# Fitting a nanobody to a sigma factor domain

How do you grip a surface where greasy side chains sit beside charged ones? Covering the nonpolar groups sheds water favorably, but any charge or backbone group covered along with them needs a new partner. That was the problem posed by a mostly helical site on our target, an RNA polymerase sigma factor 70 region 4 type 2 domain-containing protein from an Actinomycetes bacterium.

Here is the target: MVDALWRAIDRLDLDLKLAILLRDVAGFSYSEIGEILEITLPTVKWRIYKAREGVQLALARQGLTPATDDEQAAATG

And here is the starting binder, a nanobody: QVQLVESGGGLVRTGGSLRLSCAASGSISSETRYKWYRQAPGLQREWIATIPTGFPPFYASSVEGRFTGSRENEETVYLYLNNLEPEDTAVYYCEVSPFFSDVSYWGQGTQVTVSS

In silico complex, binder last:
């Protein structure tokens, strides 16, 4: 899982990669990420959404899904 | 439905050491981020350490070199406090967040008191 997770993140375009690393790994707030990357809050939210989508799809193709699979259908539509 | 309980706090002399524990119960994903914070009386809560699944821990500059975070498993992390000083006196809090989620869970805190 950890190697597959790292590879999925590494394959993202740089802007998406930075957003998900700052959000999910480092735990910065959306507004802090906007300040760090010098982008608007809507752009931060969109990049995190797309990054998470890309990683979760990559993990799903390998039969590897995050432990919170119940959220995949409902939360992010 | 994740409950966190911090423990291991107490009274210690300047220069002493403590190990804090953060134990999660309930359903939690295998990829998580644990964070440690502290709050001294009359001050704002301060981030001090982050312990993400699959990545090395990292620390605020105020504690780097003295504090060490570690993960035992998905439900338990530790914070080792070394070379404690009176200004380290605070309530220490643990937070856990699953990756790919904006949900966070918090413990109630454990008191650390460092006497001169």
């Amino acid at each position: 899982m950890v190697d597959a997770l790292w590879r999925a993140i590494d394959r993202l375009d740089l802007d998406l990669k930075l957003a998900i690393l700052l959000r999910d790994v480092a735990g910065f707030s959306y507004s802090e990420i906007g300040e760090i990357l010098e982008i608007t809050l809507p752009t931060v939210k969109w990049r995190i959404y797309k990054a998470r989508e890309g990683v979760q799809l990559a993990l799903a193709r390998q039969g590897l899904t995050p432990a919170t699979d119940d959220e995949q259908a409902a939360a992010t539509g | 439905q994740v409950q966190l309980v911090e423990s291991g706090g107490g009274l210690v002399r300047t220069g002493g050491s403590l190990r804090l524990s953060c134990a999660a119960s309930g359903s939690i994903s295998s990829e998580t981020r644990y964070k440690w914070y502290r709050q001294a009386p009359g001050l704002q809560r301060e981030w001090i350490a982050t312990i993400p699944t699959g990545f090395p821990p990292f620390y605020a500059s105020s504690v780097e070199g003295r504090f060490t975070g570690s993960r035992e498993n998905e439900e338990t992390v530790y914070l080792y406090l070394n070379n404690l000083e009176p200004e380290d006196t605070a309530v220490y809090y643990c937070e856990v967040s699953p990756f790919f989620s904006d949900v966070s869970y918090w413990g109630q805190g454990t008191q650390v008191t460092v006497s001169s």

Numbering runs sequentially along each chain, with no antibody scheme. Nothing was measured: the structures were computed, and every effect on binding reflects how a structure predictor judged the interface.

At the start, the binder's CDR3 laid Phe99 and Phe100 against the target's helices, while its Asp102 paired with target Arg23 and Arg52. CDR2 brought Pro52, Phe55 and Phe58 to the surface around target Val25 and Ala26. Binder Arg33 and Lys35 hydrogen-bonded to the target's backbone. A script chose the changes, always to binder residues, and each variant was compared with the current lead, initially this starting design.

## 1. Pro52Val and Thr53Ser

Pro52Val with Thr53Ser, both in CDR2, ranked far lower. The proline had rested on target Val25, and the threonine had only grazed target Val2. The variant could not be placed with confidence, so there were no new contacts to read. Proline restricts the backbone and may have held this loop in shape, though neither change was tested alone.

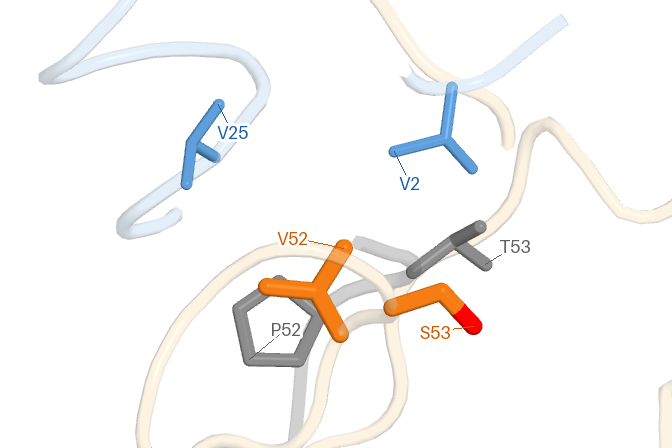
Pro52Val and Thr53Ser overlaid on the earlier pose near target Val2 and Val25, with old side chains gray, new ones orange and target residues blue. Here and below, any dashes link polar atoms that lie close in one sampled model; only those that persist from model to model count as bonds in the text.

## 2. Ser101Tyr

Ser101Tyr, in CDR3, was predicted to be beneficial and became the current lead. The serine's backbone had hydrogen-bonded to target Arg52, whereas the tyrosine bonded to target Gln56, plausibly helped by its longer reach. Elsewhere, binder Gly54 gained a backbone hydrogen bond to target Trp6, and binder Phe100 left target Leu5, so the benefit may not have been purely local.

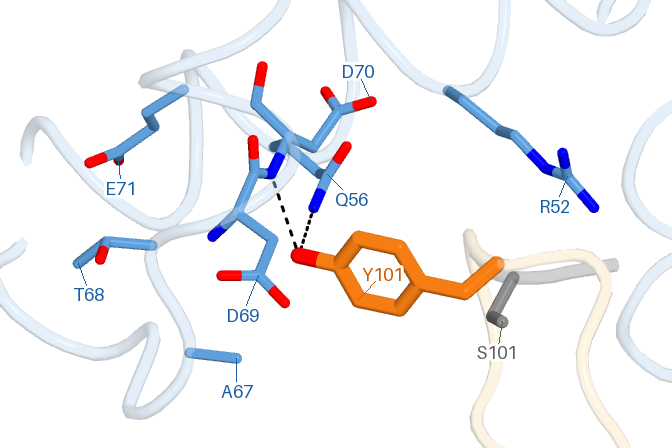
Ser101Tyr with target Arg52, Gln56 and Asp69.

## 3. Phe100Leu and Tyr101Leu

Next came Phe100Leu and Tyr101Leu, and the variant ranked much lower. Binder Leu100 still met target Arg52, Val55 and Gln56, but lost target Ile20 and Leu59 and the backbone bonds to target Asp24 and Arg52. Binder Leu101 made only glancing contact, and binder Phe55 slipped off target Leu21. Greasiness was apparently not enough: leucine may fill less of the space at 100, and it offers no polar tip at 101.

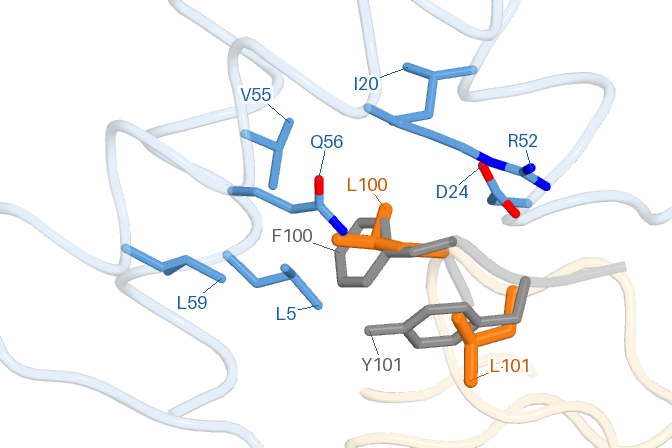
Phe100Leu and Tyr101Leu with target Ile20, Asp24, Arg52, Gln56 and Leu59.

## 4. Phe100Tyr and Tyr101Lys

Phe100Tyr with Tyr101Lys ranked higher, and both were carried into the new lead. Binder Tyr100 kept most of the old ring's packing and the backbone bond to target Asp24, though it lost target Leu59 and the backbone bond to target Arg52. Binder Lys101 traded the hydrogen bond to target Gln56 for a salt bridge with target Asp69. That charge pairing may have helped, but the changes came together. Binder Phe99 also lost touch with target Leu5.

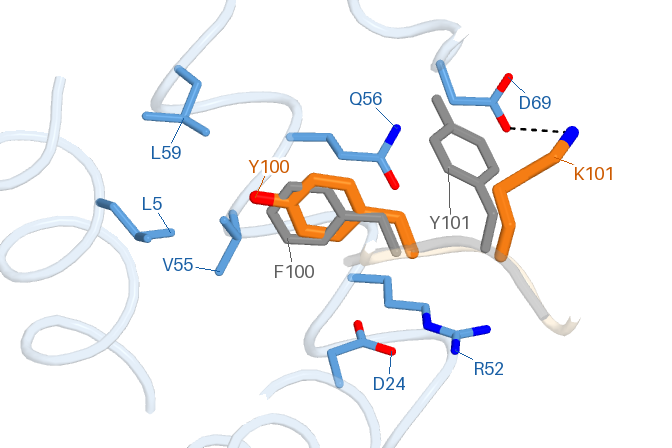
Phe100Tyr and Tyr101Lys with target Asp24, Gln56, Leu59 and Asp69.

## 5. Tyr34Phe, Phe58His and Tyr100Phe

Together, Tyr34Phe, Phe58His and Tyr100Phe were predicted to be strongly deleterious. Binder position 34 had no steady contact either way, and position 100 kept its partners. The clearest loss was at target Ala26: the more polar His58 scarcely reached it, and binder Arg33 no longer packed there. Binder Phe99 regained target Leu5, evidently without compensating.

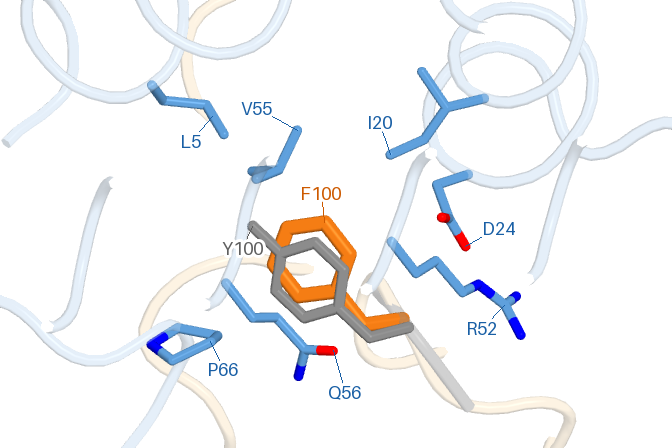
Tyr100Phe with target Ile20, Asp24, Arg52, Val55 and Gln56.

## 6. Glu31Phe

On its own, Glu31Phe in CDR1 ranked far lower. The glutamate had touched target Met1. The ring kept that contact and added target Leu5, which binder Phe99 now touched too. A nonpolar group on a nonpolar patch sounds attractive, and these contacts did not explain the drop.

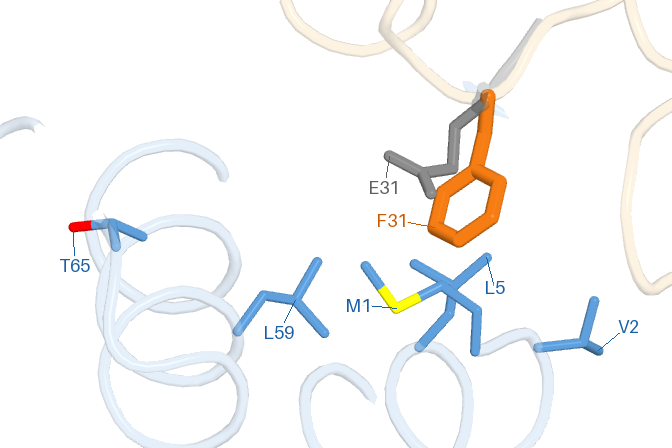
Glu31Phe with target Met1, Leu5 and Leu59.

## 7. Glu31Phe, Pro57Asn and Lys101Ser

Combining Glu31Phe with Pro57Asn and Lys101Ser gave a variant that ranked lower than the lead. The ring again covered target Met1 and Leu5, while binder position 57 had no steady partner before or after. Binder Ser101 exchanged the salt bridge to target Asp69 for a backbone bond to target Arg52. The pose also shifted, and binder Arg33 left target Ala26, so no single cause stood out.

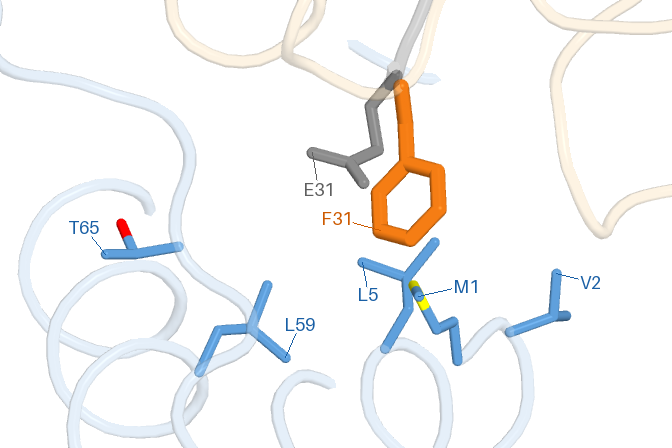
Glu31Phe with target Met1, Val2 and Leu5.

## 8. Ser27Thr, Ser29Asn and Arg33Lys

Three CDR1 changes, Ser27Thr, Ser29Asn and Arg33Lys, were predicted to be highly deleterious, and no reliable pose emerged. Neither serine had steadily touched the target, but binder Arg33 had hydrogen-bonded to the backbone of target Arg23 and Asp24. Lysine keeps the charge without arginine's flat, branched array of donors, which makes that change the natural suspect.

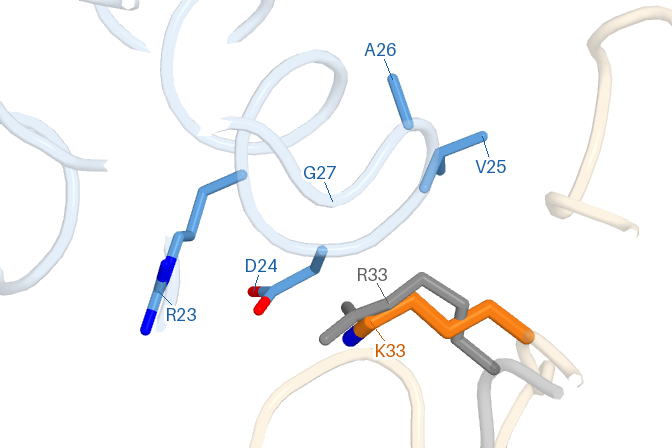
Arg33Lys with the target stretch from Arg23 to Gly27.

## 9. Tyr100Phe

Tyr100Phe alone ranked lower. The ring kept its partners and added target Leu59, while binder Phe99 regained target Leu5 and binder Arg33 lost target Ala26. Tyrosine was thus preferred in this background, although no contact identified a role for its hydroxyl. The steeper fall in variant 5 probably involved the changes at 34 or 58.

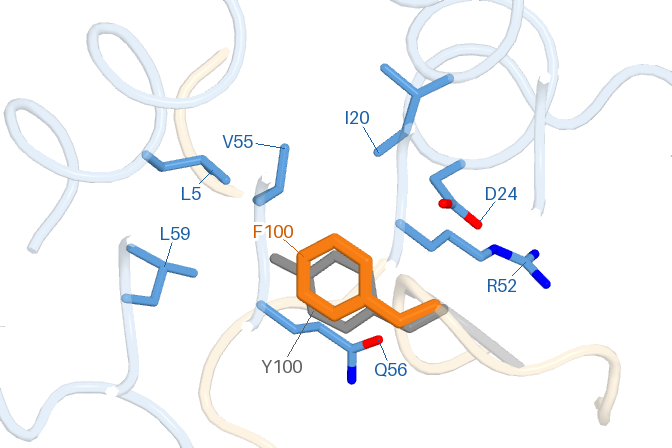
Tyr100Phe with target Ile20, Asp24, Val55 and Leu59.

## 10. Phe99Tyr and Tyr100Phe

Pairing Phe99Tyr with Tyr100Phe was predicted to be deleterious. In effect, a hydroxyl moved from one CDR3 ring to its neighbor. Binder Tyr99 stayed on target Asp24 and Val25, binder Phe100 kept its packing, and both now reached target Leu5. The extra contact did not make up for whatever removing Tyr100 had cost.

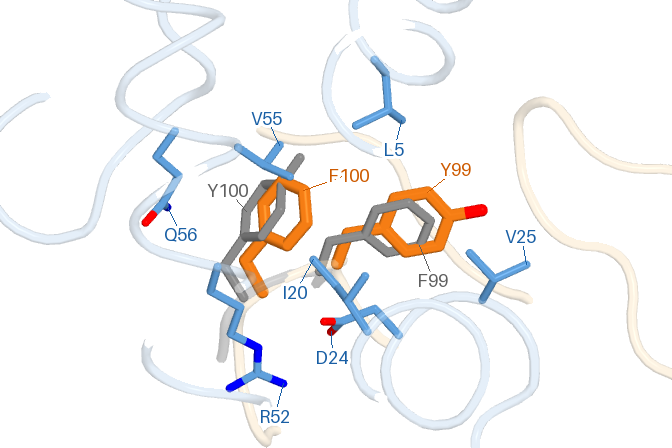
Phe99Tyr and Tyr100Phe with target Leu5, Asp24, Val25 and Arg52.

## 11. Phe58Thr and Asp102Ala

With Phe58Thr and Asp102Ala, the design ranked far lower and had no trustworthy placement. Binder Asp102 had formed salt bridges with target Arg23 and Arg52 and a hydrogen bond with target Tyr30. Alanine can supply none of these, a likely cause of the drop. However, the binder ring covering target Ala26 disappeared in the same step.

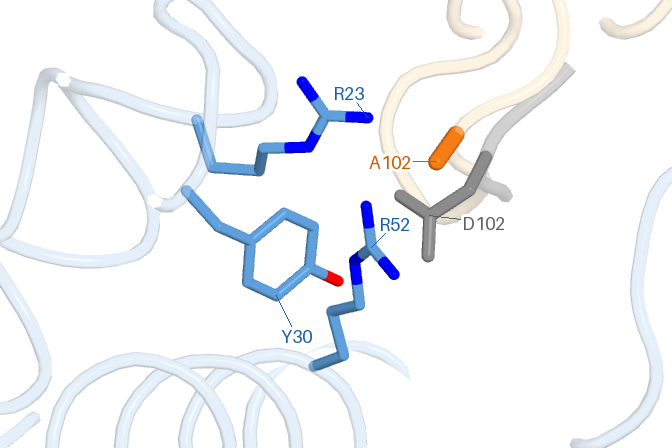
Asp102Ala overlaid on the earlier pose with target Arg23, Tyr30 and Arg52.

## 12. Arg33Tyr and Gly54Phe

Arg33Tyr plus Gly54Phe was predicted to be severely deleterious, leaving the pose uncertain. Tyrosine probably could not reproduce the arginine's bonds to the target backbone. In CDR2, glycine's backbone had bonded to target Trp6, and a bulky ring might have crowded that approach. Either could have been responsible.

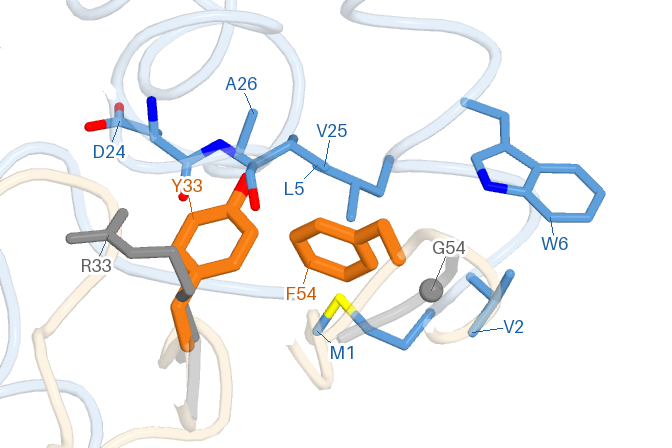
Arg33Tyr and Gly54Phe overlaid on the earlier pose with target Trp6, Asp24 and Ala26.

## 13. Pro98His and Phe99Asn

The CDR3 pair Pro98His and Phe99Asn ranked much lower, without a dependable model of the complex. Binder Phe99 had lain on target Asp24 and Val25, and a small polar amide would cover them poorly. The proline had no steady target contact, but may have braced the loop.

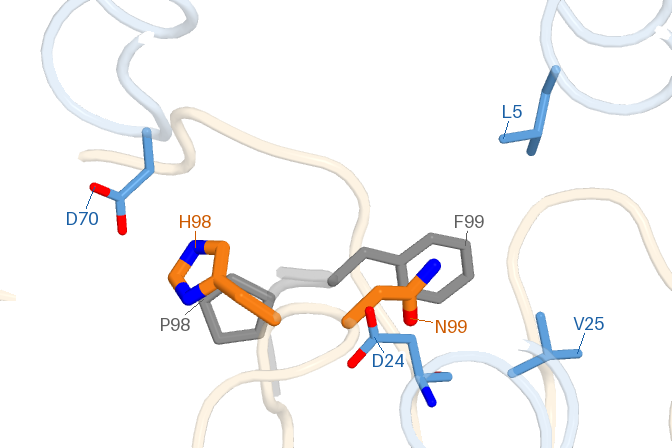
Pro98His and Phe99Asn overlaid on the earlier pose with target Leu5, Asp24 and Val25.

## 14. Glu31Leu, Pro52Ile and Phe99Leu

Glu31Leu, Pro52Ile and Phe99Leu put an aliphatic residue into each loop, and the result ranked far lower. Again, no pose could be trusted. Binder Glu31 had touched target Met1, while binder Pro52 and Phe99 had both met target Val25. Losing the rigid proline and flat ring may have spoiled the fit there.

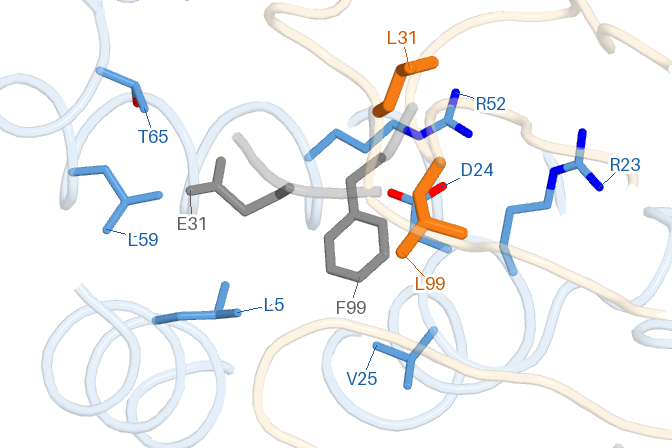
Glu31Leu and Phe99Leu overlaid on the earlier pose with target Leu5, Asp24 and Val25.

## 15. Glu31Phe, Phe99Tyr and Tyr100Phe

Glu31Phe, Phe99Tyr and Tyr100Phe together ranked higher, and all three entered the current lead. Binder Phe31 now spanned target Met1, Leu5 and Leu59. Binder Tyr99 added target Leu5, Phe100 added target Leu59, and Ser30 settled against target Met1.

Recall that Glu31Phe alone had ranked far lower, and the other two as a pair had ranked lower. The benefit therefore belonged to the combination. One reading is that CDR1 and CDR3 now formed a continuous nonpolar surface over both target leucines.

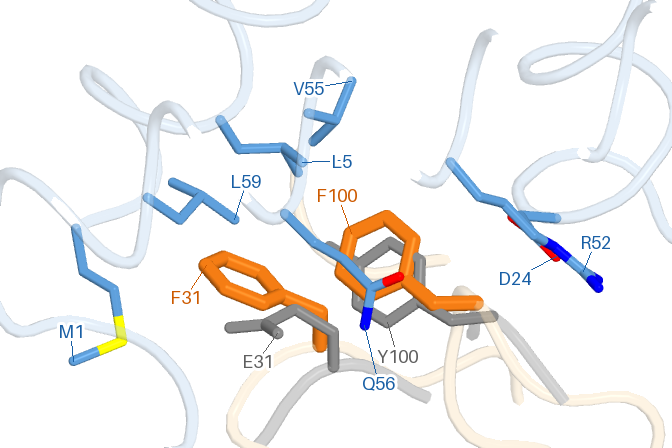
Glu31Phe and Tyr100Phe with target Met1, Leu5, Val55 and Leu59.

## 16. Ser27Asn and Gly54Glu

Ser27Asn with Gly54Glu was predicted to be strongly deleterious. Binder position 27 still had no steady contact. Binder Glu54 packed on target Val2 and Leu5 and bonded to the backbone of target Trp6, replacing the bond from glycine's own backbone. Putting a carboxylate against nonpolar groups may have been costly, or the loop may simply need glycine's compactness.

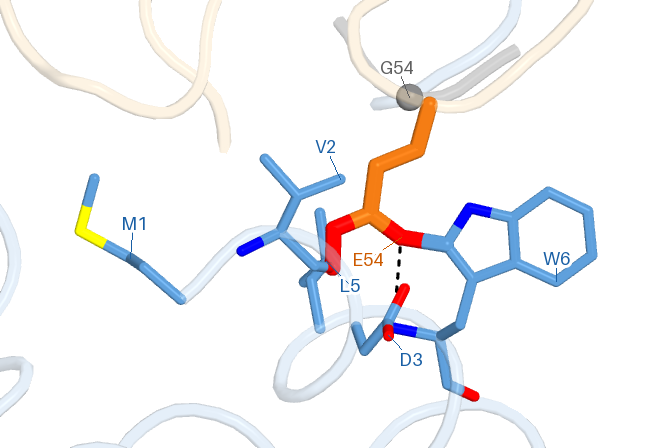
Gly54Glu with target Val2, Leu5 and Trp6.

## 17. Tyr34Phe, Tyr99Phe and Lys101Ser

The variant carrying Tyr34Phe, Tyr99Phe and Lys101Ser ranked lower. Binder position 34 remained without a steady partner, and position 99 kept the same packing. Binder Lys101, which by now only brushed target Asp69, gave way to a serine whose backbone bonded to target Arg52. Binder Arg33 also came close to target Arg23, so repulsion between like charges may have contributed.

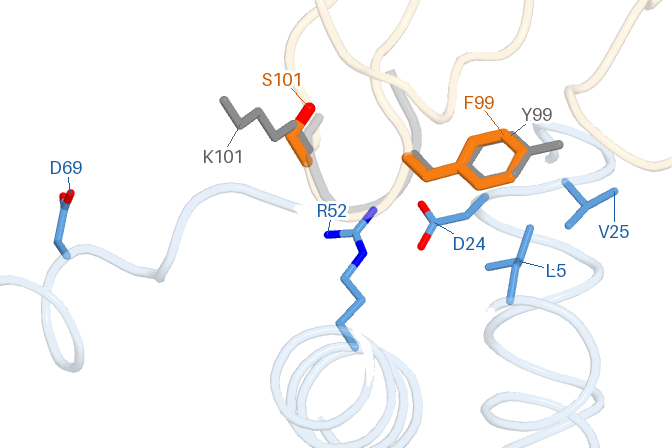
Tyr99Phe and Lys101Ser with target Leu5, Val25, Arg52 and Asp69.

## 18. Phe31Ile, Arg33Lys and Phe100Tyr

For Phe31Ile, Arg33Lys and Phe100Tyr, the prediction was sharply deleterious, with no credible pose. The changes altered both binder rings that had touched target Leu59 and removed the arginine that bonded to the target backbone. Every replacement of binder Arg33 had now left the pose uncertain, though always alongside other changes.

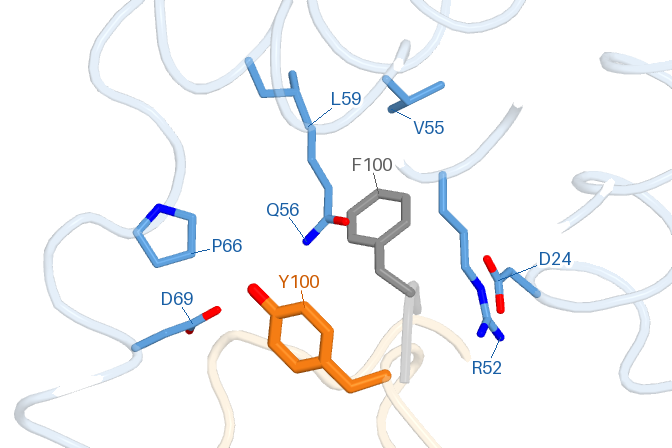
Phe100Tyr overlaid on the earlier pose with target Asp24, Arg52, Gln56 and Leu59.

## 19. Phe55Thr and Phe58Ile

Phe55Thr and Phe58Ile, in CDR2, ranked lower. Binder Phe55 had covered target Trp6, Leu21 and Val25, but threonine reached only the tryptophan. Binder Ile58 lost steady contact with target Ala26. The smaller side chains presumably left nonpolar surface uncovered, though the complex still had a defined pose.

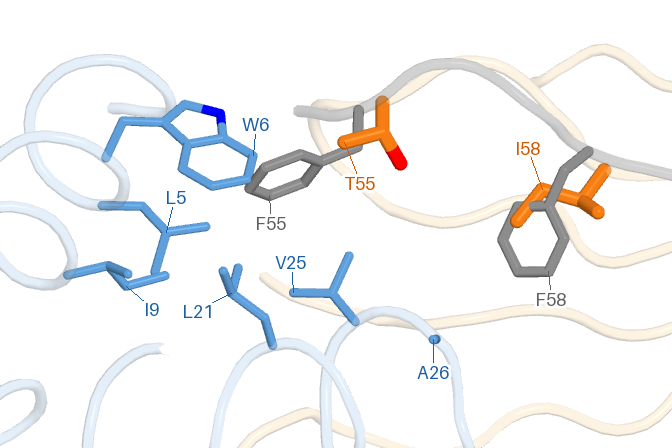
Phe55Thr and Phe58Ile with target Trp6, Leu21, Val25 and Ala26.

## What this target wants from a binder

The best design was variant 15, which ranked far higher than the start and had a confidently predicted interface. It carried Glu31Phe, Phe99Tyr and Ser101Lys, with position 100 back at phenylalanine.

Its sequence was: QVQLVESGGGLVRTGGSLRLSCAASGSISSFTRYKWYRQAPGLQREWIATIPTGFPPFYASSVEGRFTGSRENEETVYLYLNNLEPEDTAVYYCEVSPYFKDVSYWGQGTQVTVSS

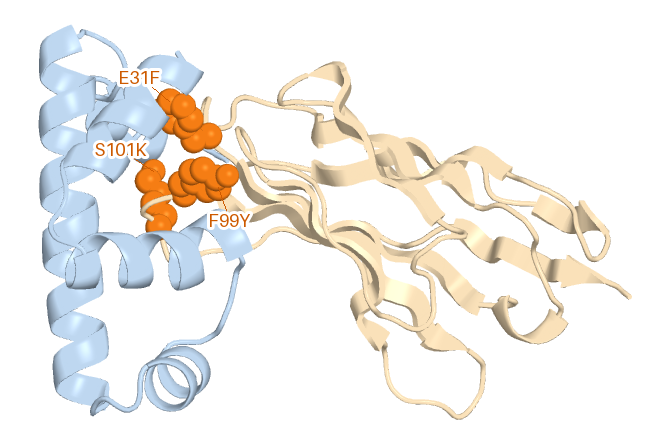
The final complex, with the target pale blue, the binder pale orange and side chains that differ from the start as orange spheres.

The predictions favored aromatic rings over the target's nonpolar patches. Binder Phe31, Tyr99 and Phe100 worked as a set around target Leu5 and Leu59, with the ring at 100 also reaching target Ile20 and Val55. Binder Phe55 and Phe58 covered the surface from target Trp6 to Ala26.

They also favored keeping the polar anchors: binder Arg33 against the target backbone, and binder Asp102 with target Arg23, Tyr30 and Arg52. Binder Lys35 bonded to the backbone of target Gly27 but was never varied. A long side chain with a polar tip suited binder position 101, although the lysine's salt bridge did not persist. Binder Pro52 and Gly54 looked best left alone.

Most of these preferences were inferred from grouped changes. With that caution, the predictions argued against shrinking the rings, adding bulk or charge at 54, swapping arginine for lysine at 33, and installing Phe31 without regard to the rings at 99 and 100.